Q: A phenylalanine in a target loop meets the binder's first helix. What are these proteins?

A: The target is Tli1-KP, a bacterial type VI secretion immunity lipoprotein, and its partner is a 63-residue minibinder. Every structure and outcome here is computed rather than measured.

Q: Then take these sequences. The target: MKSALISPLLAGLLLLTGCAQPAAQAGGGGGGTIKAINHTKWAINHFSINGQSGIDSIGPFQGGGGGCCFSVPARWTPGMTVRVDWETGVGDMEGFPGFGNDEKYLAWAKKMKAQNRQHSTTVPLPDYNGQDVCGITVHFLPCDDVKVTTSCWSPRNANYPIKEPVRMKEPAVCPK

The starting binder: MEFKFGPGFSPEEMIELLRELQRLLEKMKNGSPEDIRLMIIVLMIFLRYYLRGDDFDDDFDFD

Predicted complex (target, then binder):
């Protein structure tokens, strides 16, 4: 009974799934846009990946997308990395005077720009063999940590590889 | 003028927000890239705070 019912259904299912592959995204590797998700209280003024300009002006706890373009090789091999360079900006807007008084605004803006810090790190490029590639998403995490993914899943989808919550607090002491 | 924190705007608060946006746009016309980046970040933080942006934070652009 089980064998007779399973065999026709399995054969039908295989026929339906075998014909629906999008040819443009098959074959491993590929490219797409540069995106970012900022999990921290620090603004991201700008960043780059392997020297390719990313996205400017990402607010605290926000994402940004649409920077063109990032590509990966057809095959992933162990040891593949990317270099991320970024500047963190304001984390506290104390005393913002509004835009109406140029002198007050410029003095305040100078104080805010004093919070700018430069960062650079090299991080692993996760294994993408056997998966579609949709550019690269850079995740900025507390303690100046960075992760990247080429996943085509939405960050809200359970299959998305980066599991950290959107809003993260800076610990009092960053682990080494 | 002080902006209120919380959901919704009175008409007076909306007018004041629009005036601040106009002043921002005027400053951006003559700004360096660094100046413009800061102004955009200020706007993003301001809108989040003014709109109780914790819920607004979850609306990432996933294109």
């Amino acid at each position: 009974m089980k064998s007779a019912l399973i065999s026709p259904l399995l054969a039908g299912l295989l026929l339906l799934t075998g014909c629906a592959q999008p040819a443009a995204q098959a074959g491993g590797g590929g490219g797409g846009t540069i995106k970012a998700i900022n999990h921290t209280k620090w603004a991201i003024n700008h960043f780059s990946i392997n020297g390719q300009s990313g996205i400017d002006s990402i607010g605290p706890f926000q994402g940004g997308g649409g920077g063109c373009c990032f590509s990966v090789p057809a095959r992933w091999t162990p040891g593949m990395t990317v270099r991320v360079d970024w500047e963190t900006g304001v984390g506290d807007m104390e005393g913002f005077p509004g835009f109406g008084n140029d002198e007050k605004y410029l003095a305040w803006a100078k104080k805010m720009k004093a919070q700018n810090r430069q960062h650079s790190t090299t991080v692993p490029l996760p294994d993408y063999n056997g998966q579609d590639v949709c550019g690269i998403t850079v995740h900025f995490l507390p303690c100046d940590d960075v992760k990247v993914t080429t996943s085509c899943w939405s960050p809200r989808n359970a299959n998305y590889p980066i599991k950290e919550p959107v809003r993260m607090k800076e610990p009092a002491v960053c682990p080494k | 003028m002080e902006f209120k924190f919380g959901p919704g705007f009175s008409p007076e608060e909306m007018i004041e927000l629009l005036r601040e946006l106009q002043r921002l746009l005027e400053k951006m016309k003559n700004g360096s890239p660094e100046d413009i980046r800061l102004m955009i970040i200020v706007l993003m933080i301001f809108l989040r705070y003014y709109l109780r942006g914790d819920d607004f934070d979850d609306d990432f652009d996933f294109d």

The first step is E34P in the binder's second helix, where the glutamate rests against target K113. What happens?

A: It ranks far worse, and no reliable pose emerges. Proline lacks a backbone hydrogen-bond donor and may disturb the helix. The start remains the working design.

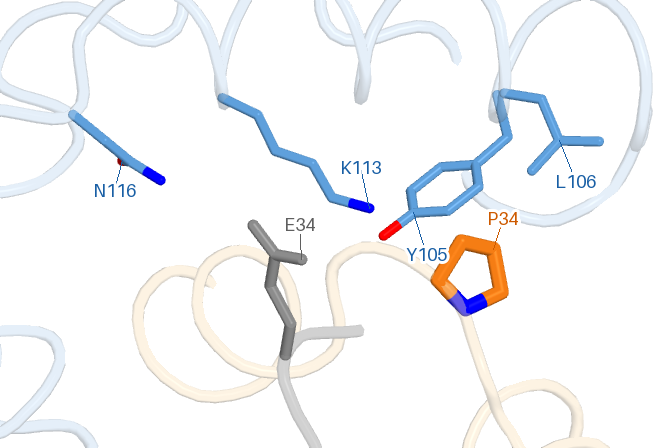
E34P, overlaid on the earlier pose near target Y105, L106, K113 and N116, with the old side chain gray, the new orange and target residues blue. Throughout, dashed lines are the polar contacts of just the one model drawn; the description keeps to bonds found in a majority of the models.

Q: In the first helix, L24 touches target F99, that loop phenylalanine. How does L24Y fare?

A: It ranks better and joins the working design. Tyrosine keeps F99 and reaches target D102 and Y105, while binder L17 gains target F96 and F99. Binder R23 and K27 lose some packing, but the larger ring probably fills this aromatic patch more fully.

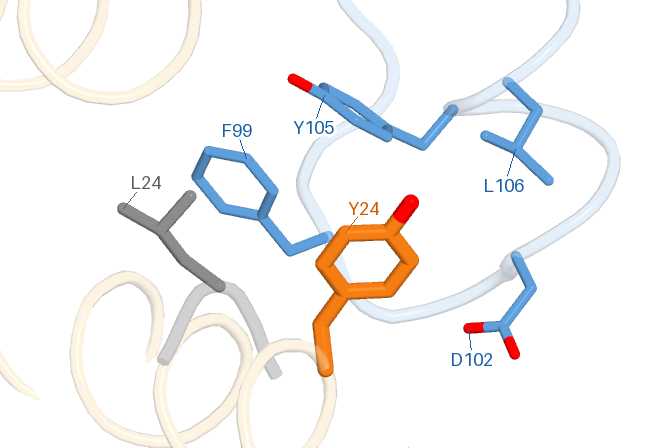
L24Y beside target F99, D102, Y105 and L106, with the old binder overlaid on the new pose.

Q: Y24 now spans target F99, D102 and Y105. What about Y24M?

A: The replacement is predicted to be damaging. Methionine holds only F99, the pose shifts, and binder L17 loses its aromatic partners. A flexible chain seems a poor substitute for the ring, so Y24 stays.

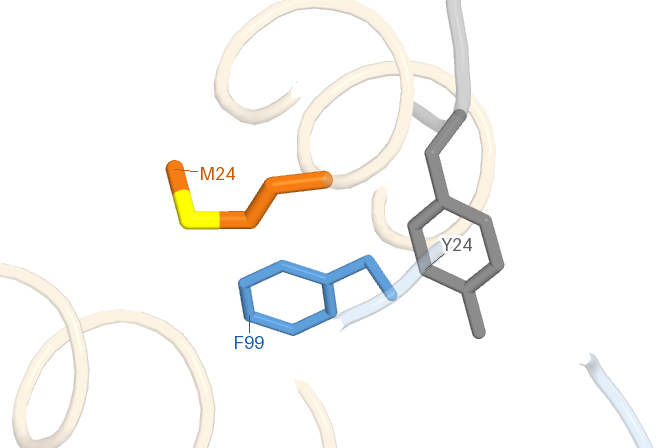
Y24M beside target F99, with the old binder overlaid on the new pose.

Q: Next come L21R and R37K. L21 touches target F99. R37, in the second helix, lies against target N45 and H46, salt-bridges D56 and hydrogen-bonds to S57 through backbone.

A: The pair ranks far worse and is dropped. R21 still touches F99, but K37 keeps only D56. Either the charge beside an aromatic ring or the thinner network at 37 could be responsible.

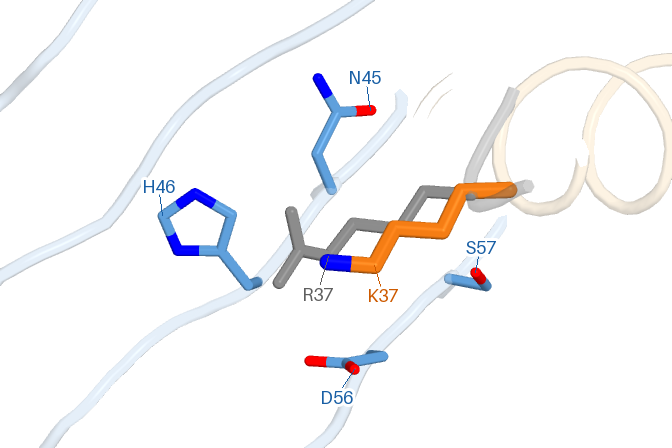
R37K with target N45, H46, D56 and S57.

Q: What of E2R with D35T? E2, in the binder's opening loop, grazes target P97, and D35, in the second helix, salt-bridges target K113.

A: Together they are predicted to be severely damaging. R2 brushes target F96, and T35 meets target Y105 but gives up the salt bridge. That loss is a plausible cause, though not isolated. Neither is kept.

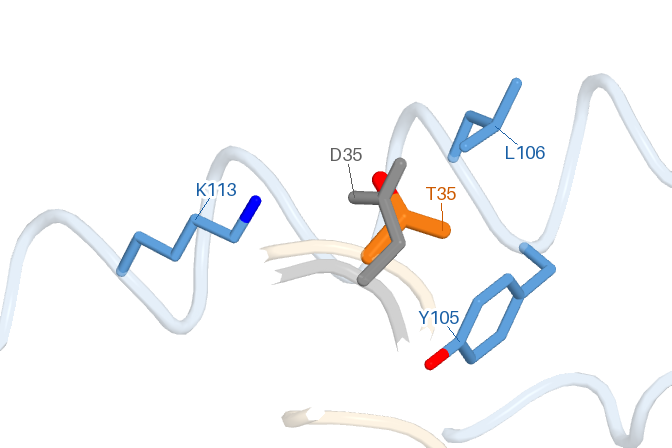
D35T near target Y105, L106 and K113, with the old binder overlaid on the new pose.

Q: And M39L with D59E? M39, in the second helix, touches target F99, while D59 in the tail has no steady partner.

A: Both are predicted to be tolerated, leaving the working design unchanged. L39 keeps F99 and adds target Y105, and E59 skims target Q62. Such conservative swaps probably preserve the local chemistry.

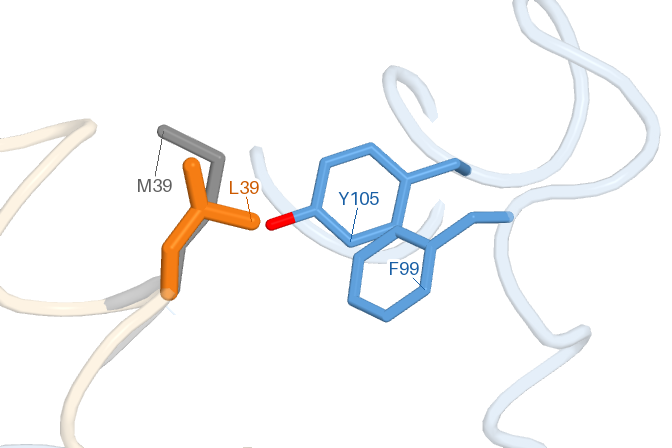
M39L with target F99 and Y105.

Q: Y24V comes with D35E. Y24 covers target F99, D102 and Y105, and D35 pairs with target K113. The result?

A: This ranks far worse and is discarded. V24 reaches only F99, and binder L17 and L21 lose that residue as the pose moves. E35 finds no steady partner, with binder E34 taking over K113. Retaining the charge does not preserve the geometry, though either replacement may be to blame.

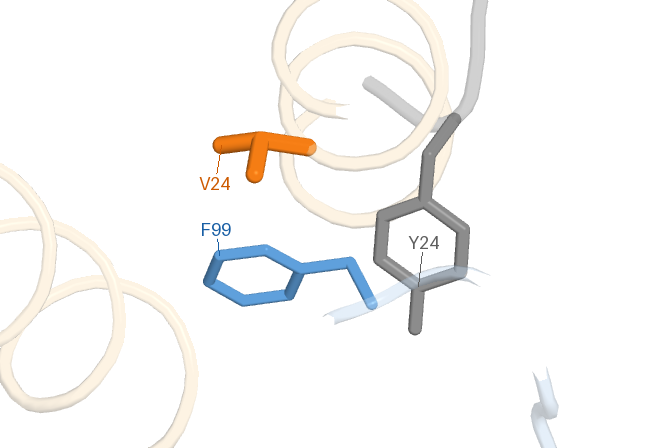
Y24V beside target F99, with the old binder overlaid on the new pose.

Q: How about M44K with F56Y? M44, in the second helix, touches target Q62 and shares a backbone hydrogen bond with it. F56, in the tail, lies against target I37, Q62, G63 and V166.

A: The ranking hardly moves, and neither is adopted. K44 hydrogen-bonds to the backbone of target S57, and Y56 settles on target F61 and Q62. The exchanged contacts may roughly balance.

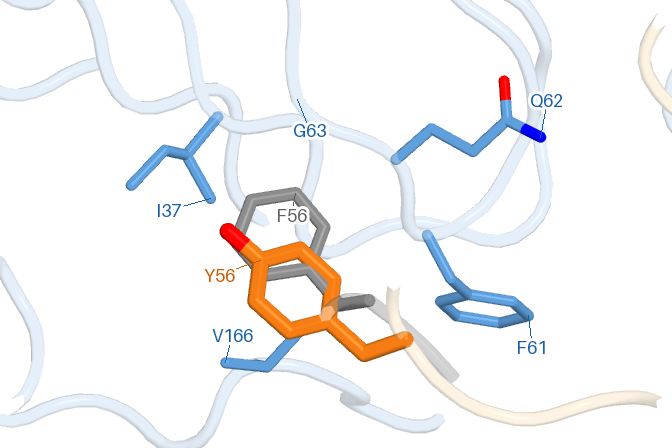
F56Y with target I37, F61, Q62, G63 and V166.

Q: K27, in the first helix, salt-bridges target D102. What does K27R do?

A: It is predicted to be advantageous and is carried forward. Arginine keeps the bridge and adds a hydrogen bond to the backbone of target F99. Its branched tip probably serves both partners at once.

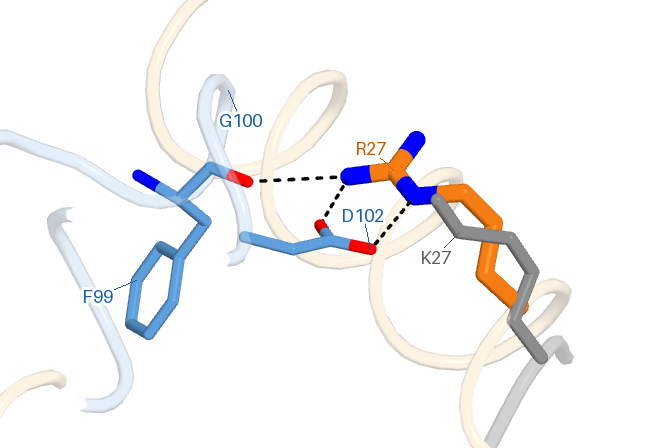
K27R with target F99, G100 and D102.

Q: Now K4Y with I40T. K4, in the opening loop, has no steady contact, and I40, in the second helix, rests on target S57.

A: The variant ranks far worse and is set aside. Y4 finds no partner, T40 still meets S57, and binder E20 loses its hydrogen bond to target G100. These contacts do not explain so large a drop.

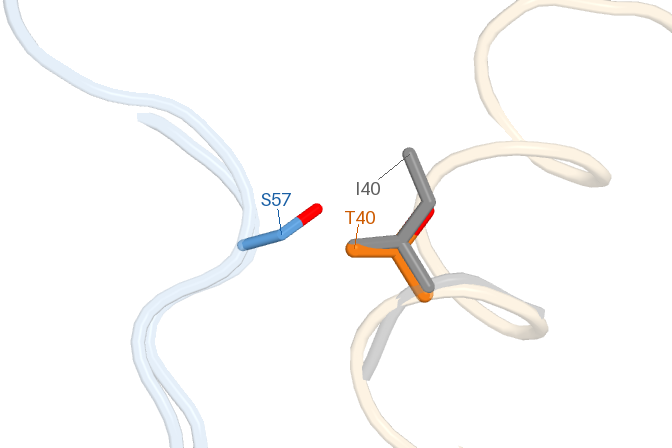
I40T beside target S57.

Q: What about E2K with R37F? E2 has no steady partner here, while R37 engages target N45, H46, D56 and S57.

A: That ranks worse, so neither stays. K2 remains unengaged. F37 lies against N45 and H46 but loses the salt bridge and the S57 hydrogen bond, suggesting that bulk alone does not suit this polar patch, although K2 may contribute.

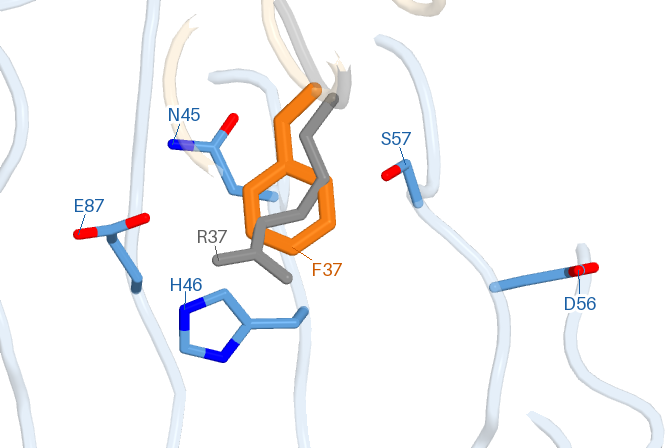
R37F with target N45, H46, D56, S57 and E87.

Q: L21 leans on target F99 from the first helix. And L21M?

A: It is predicted to be tolerated, but is not adopted. Methionine keeps F99, while the pose shifts and binder R48 loses its hydrogen bond to target P60. Another nonpolar chain apparently does a similar job.

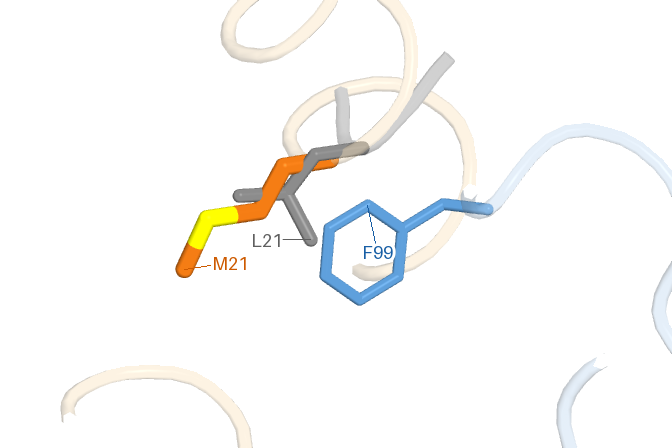
L21M beside target F99.

Q: M1, at the binder's N-terminus, has no steady contact. Does M1I matter?

A: The ranking is about the same, so M1 stays. Isoleucine merely grazes target P97 and G98, probably too lightly to count.

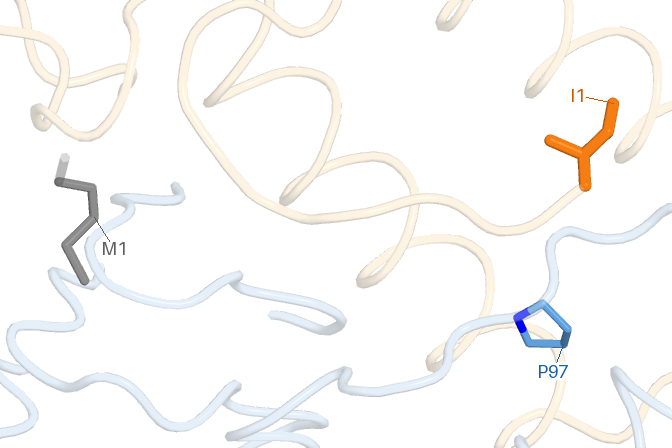
M1I near target P97, with the old binder overlaid on the new pose.

Q: Next, E20Q with F46V. E20, in the first helix, lies against target F99 and G100 and hydrogen-bonds to their backbone. F46, in the second, touches target M93 and F96.

A: The pair ranks better, and both enter the working design. Q20 retains those contacts without the charge, while V46 only brushes M93. The pose shifts: binder F5 gains target F96, binder I41 trades target N45 for I58, and binder I45 reaches target G91. The smaller valine may permit repacking, but neither replacement can be credited alone.

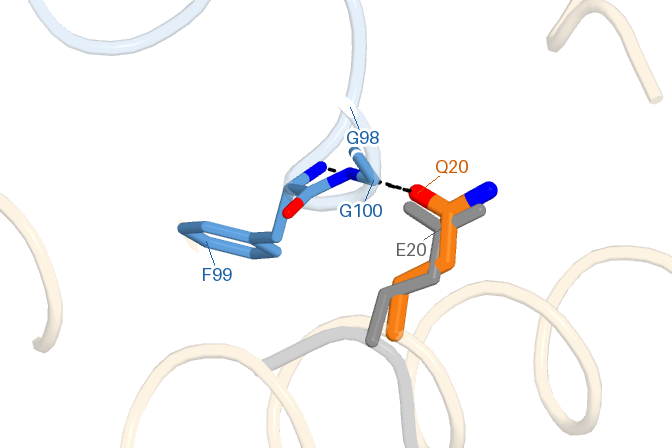
E20Q with target G98, F99 and G100.

Q: Consider F3Y with M28E. F3, in the opening loop, touches target G98, and M28, between the helices, has no steady partner.

A: They are predicted to be damaging and are left out. Y3 adds target F96 and P97, including a backbone hydrogen bond to F96, but E28 sits near the like-charged target D102. The pose moves and binder Y24 loses target F99. Repulsion may outweigh the gains, though the effects are not separated.

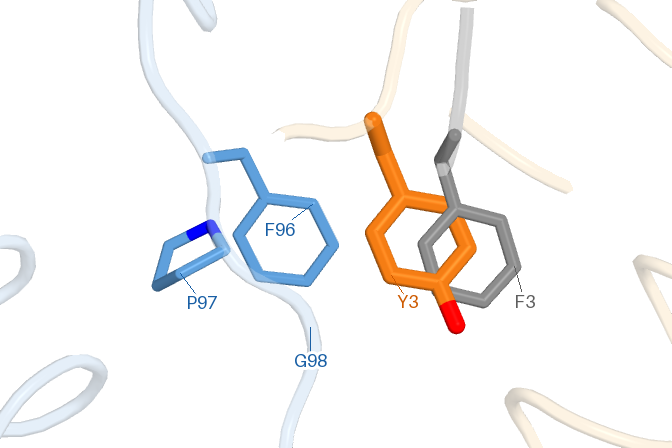
F3Y with target F96, P97 and G98.

Q: M44 shares a backbone hydrogen bond with target Q62. How does M44K do alone?

A: It ranks about level and is not kept. Lysine retains that bond, salt-bridges target D56 and hydrogen-bonds to the backbone of target S57. The cost of stripping water from a charge may offset these additions.

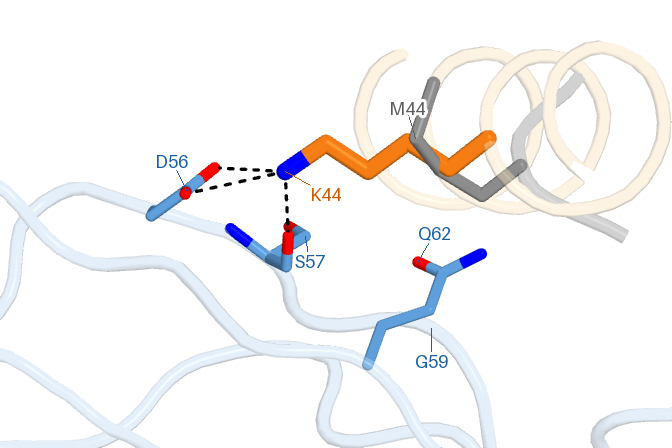
M44K with target D56, S57, G59 and Q62.

Q: Which design is best overall?

A: The one carrying E20Q, L24Y, K27R and F46V, which ranks far better than the start and has a confidently predicted interface: MEFKFGPGFSPEEMIELLRQLQRYLERMKNGSPEDIRLMIIVLMIVLRYYLRGDDFDDDFDFD

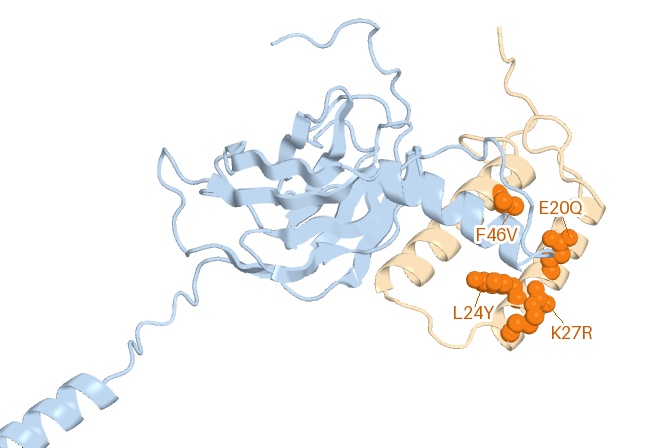
The final complex, with the target pale blue, the binder pale orange and side chains differing from the start as orange spheres.

Q: What does this target want from a binder?

A: The predictions favor surrounding target F99 with nonpolar side chains at binder positions 17, 21 and 42, plus tyrosine at 24 extending to target D102 and Y105. They favor arginine at 27, linking target D102 to the F99 backbone, and hydrogen bonding from 20, where glutamine succeeds alongside valine at 46.

Along the binder's second helix, hydrophobic L38 and V42 meet target W108, while I41 and I45 cover target I58 and P60. The favored designs keep D35 against target K113 and R37 against target D56, though these two are only replaced in paired steps.

The predictions argue against proline at 34 and smaller, nonaromatic residues at 24, and more tentatively against a charge at 21, threonine at 40 or an acid near target D102. Extra contacts from binder positions 1, 39 and 44 bring no clear predicted gain.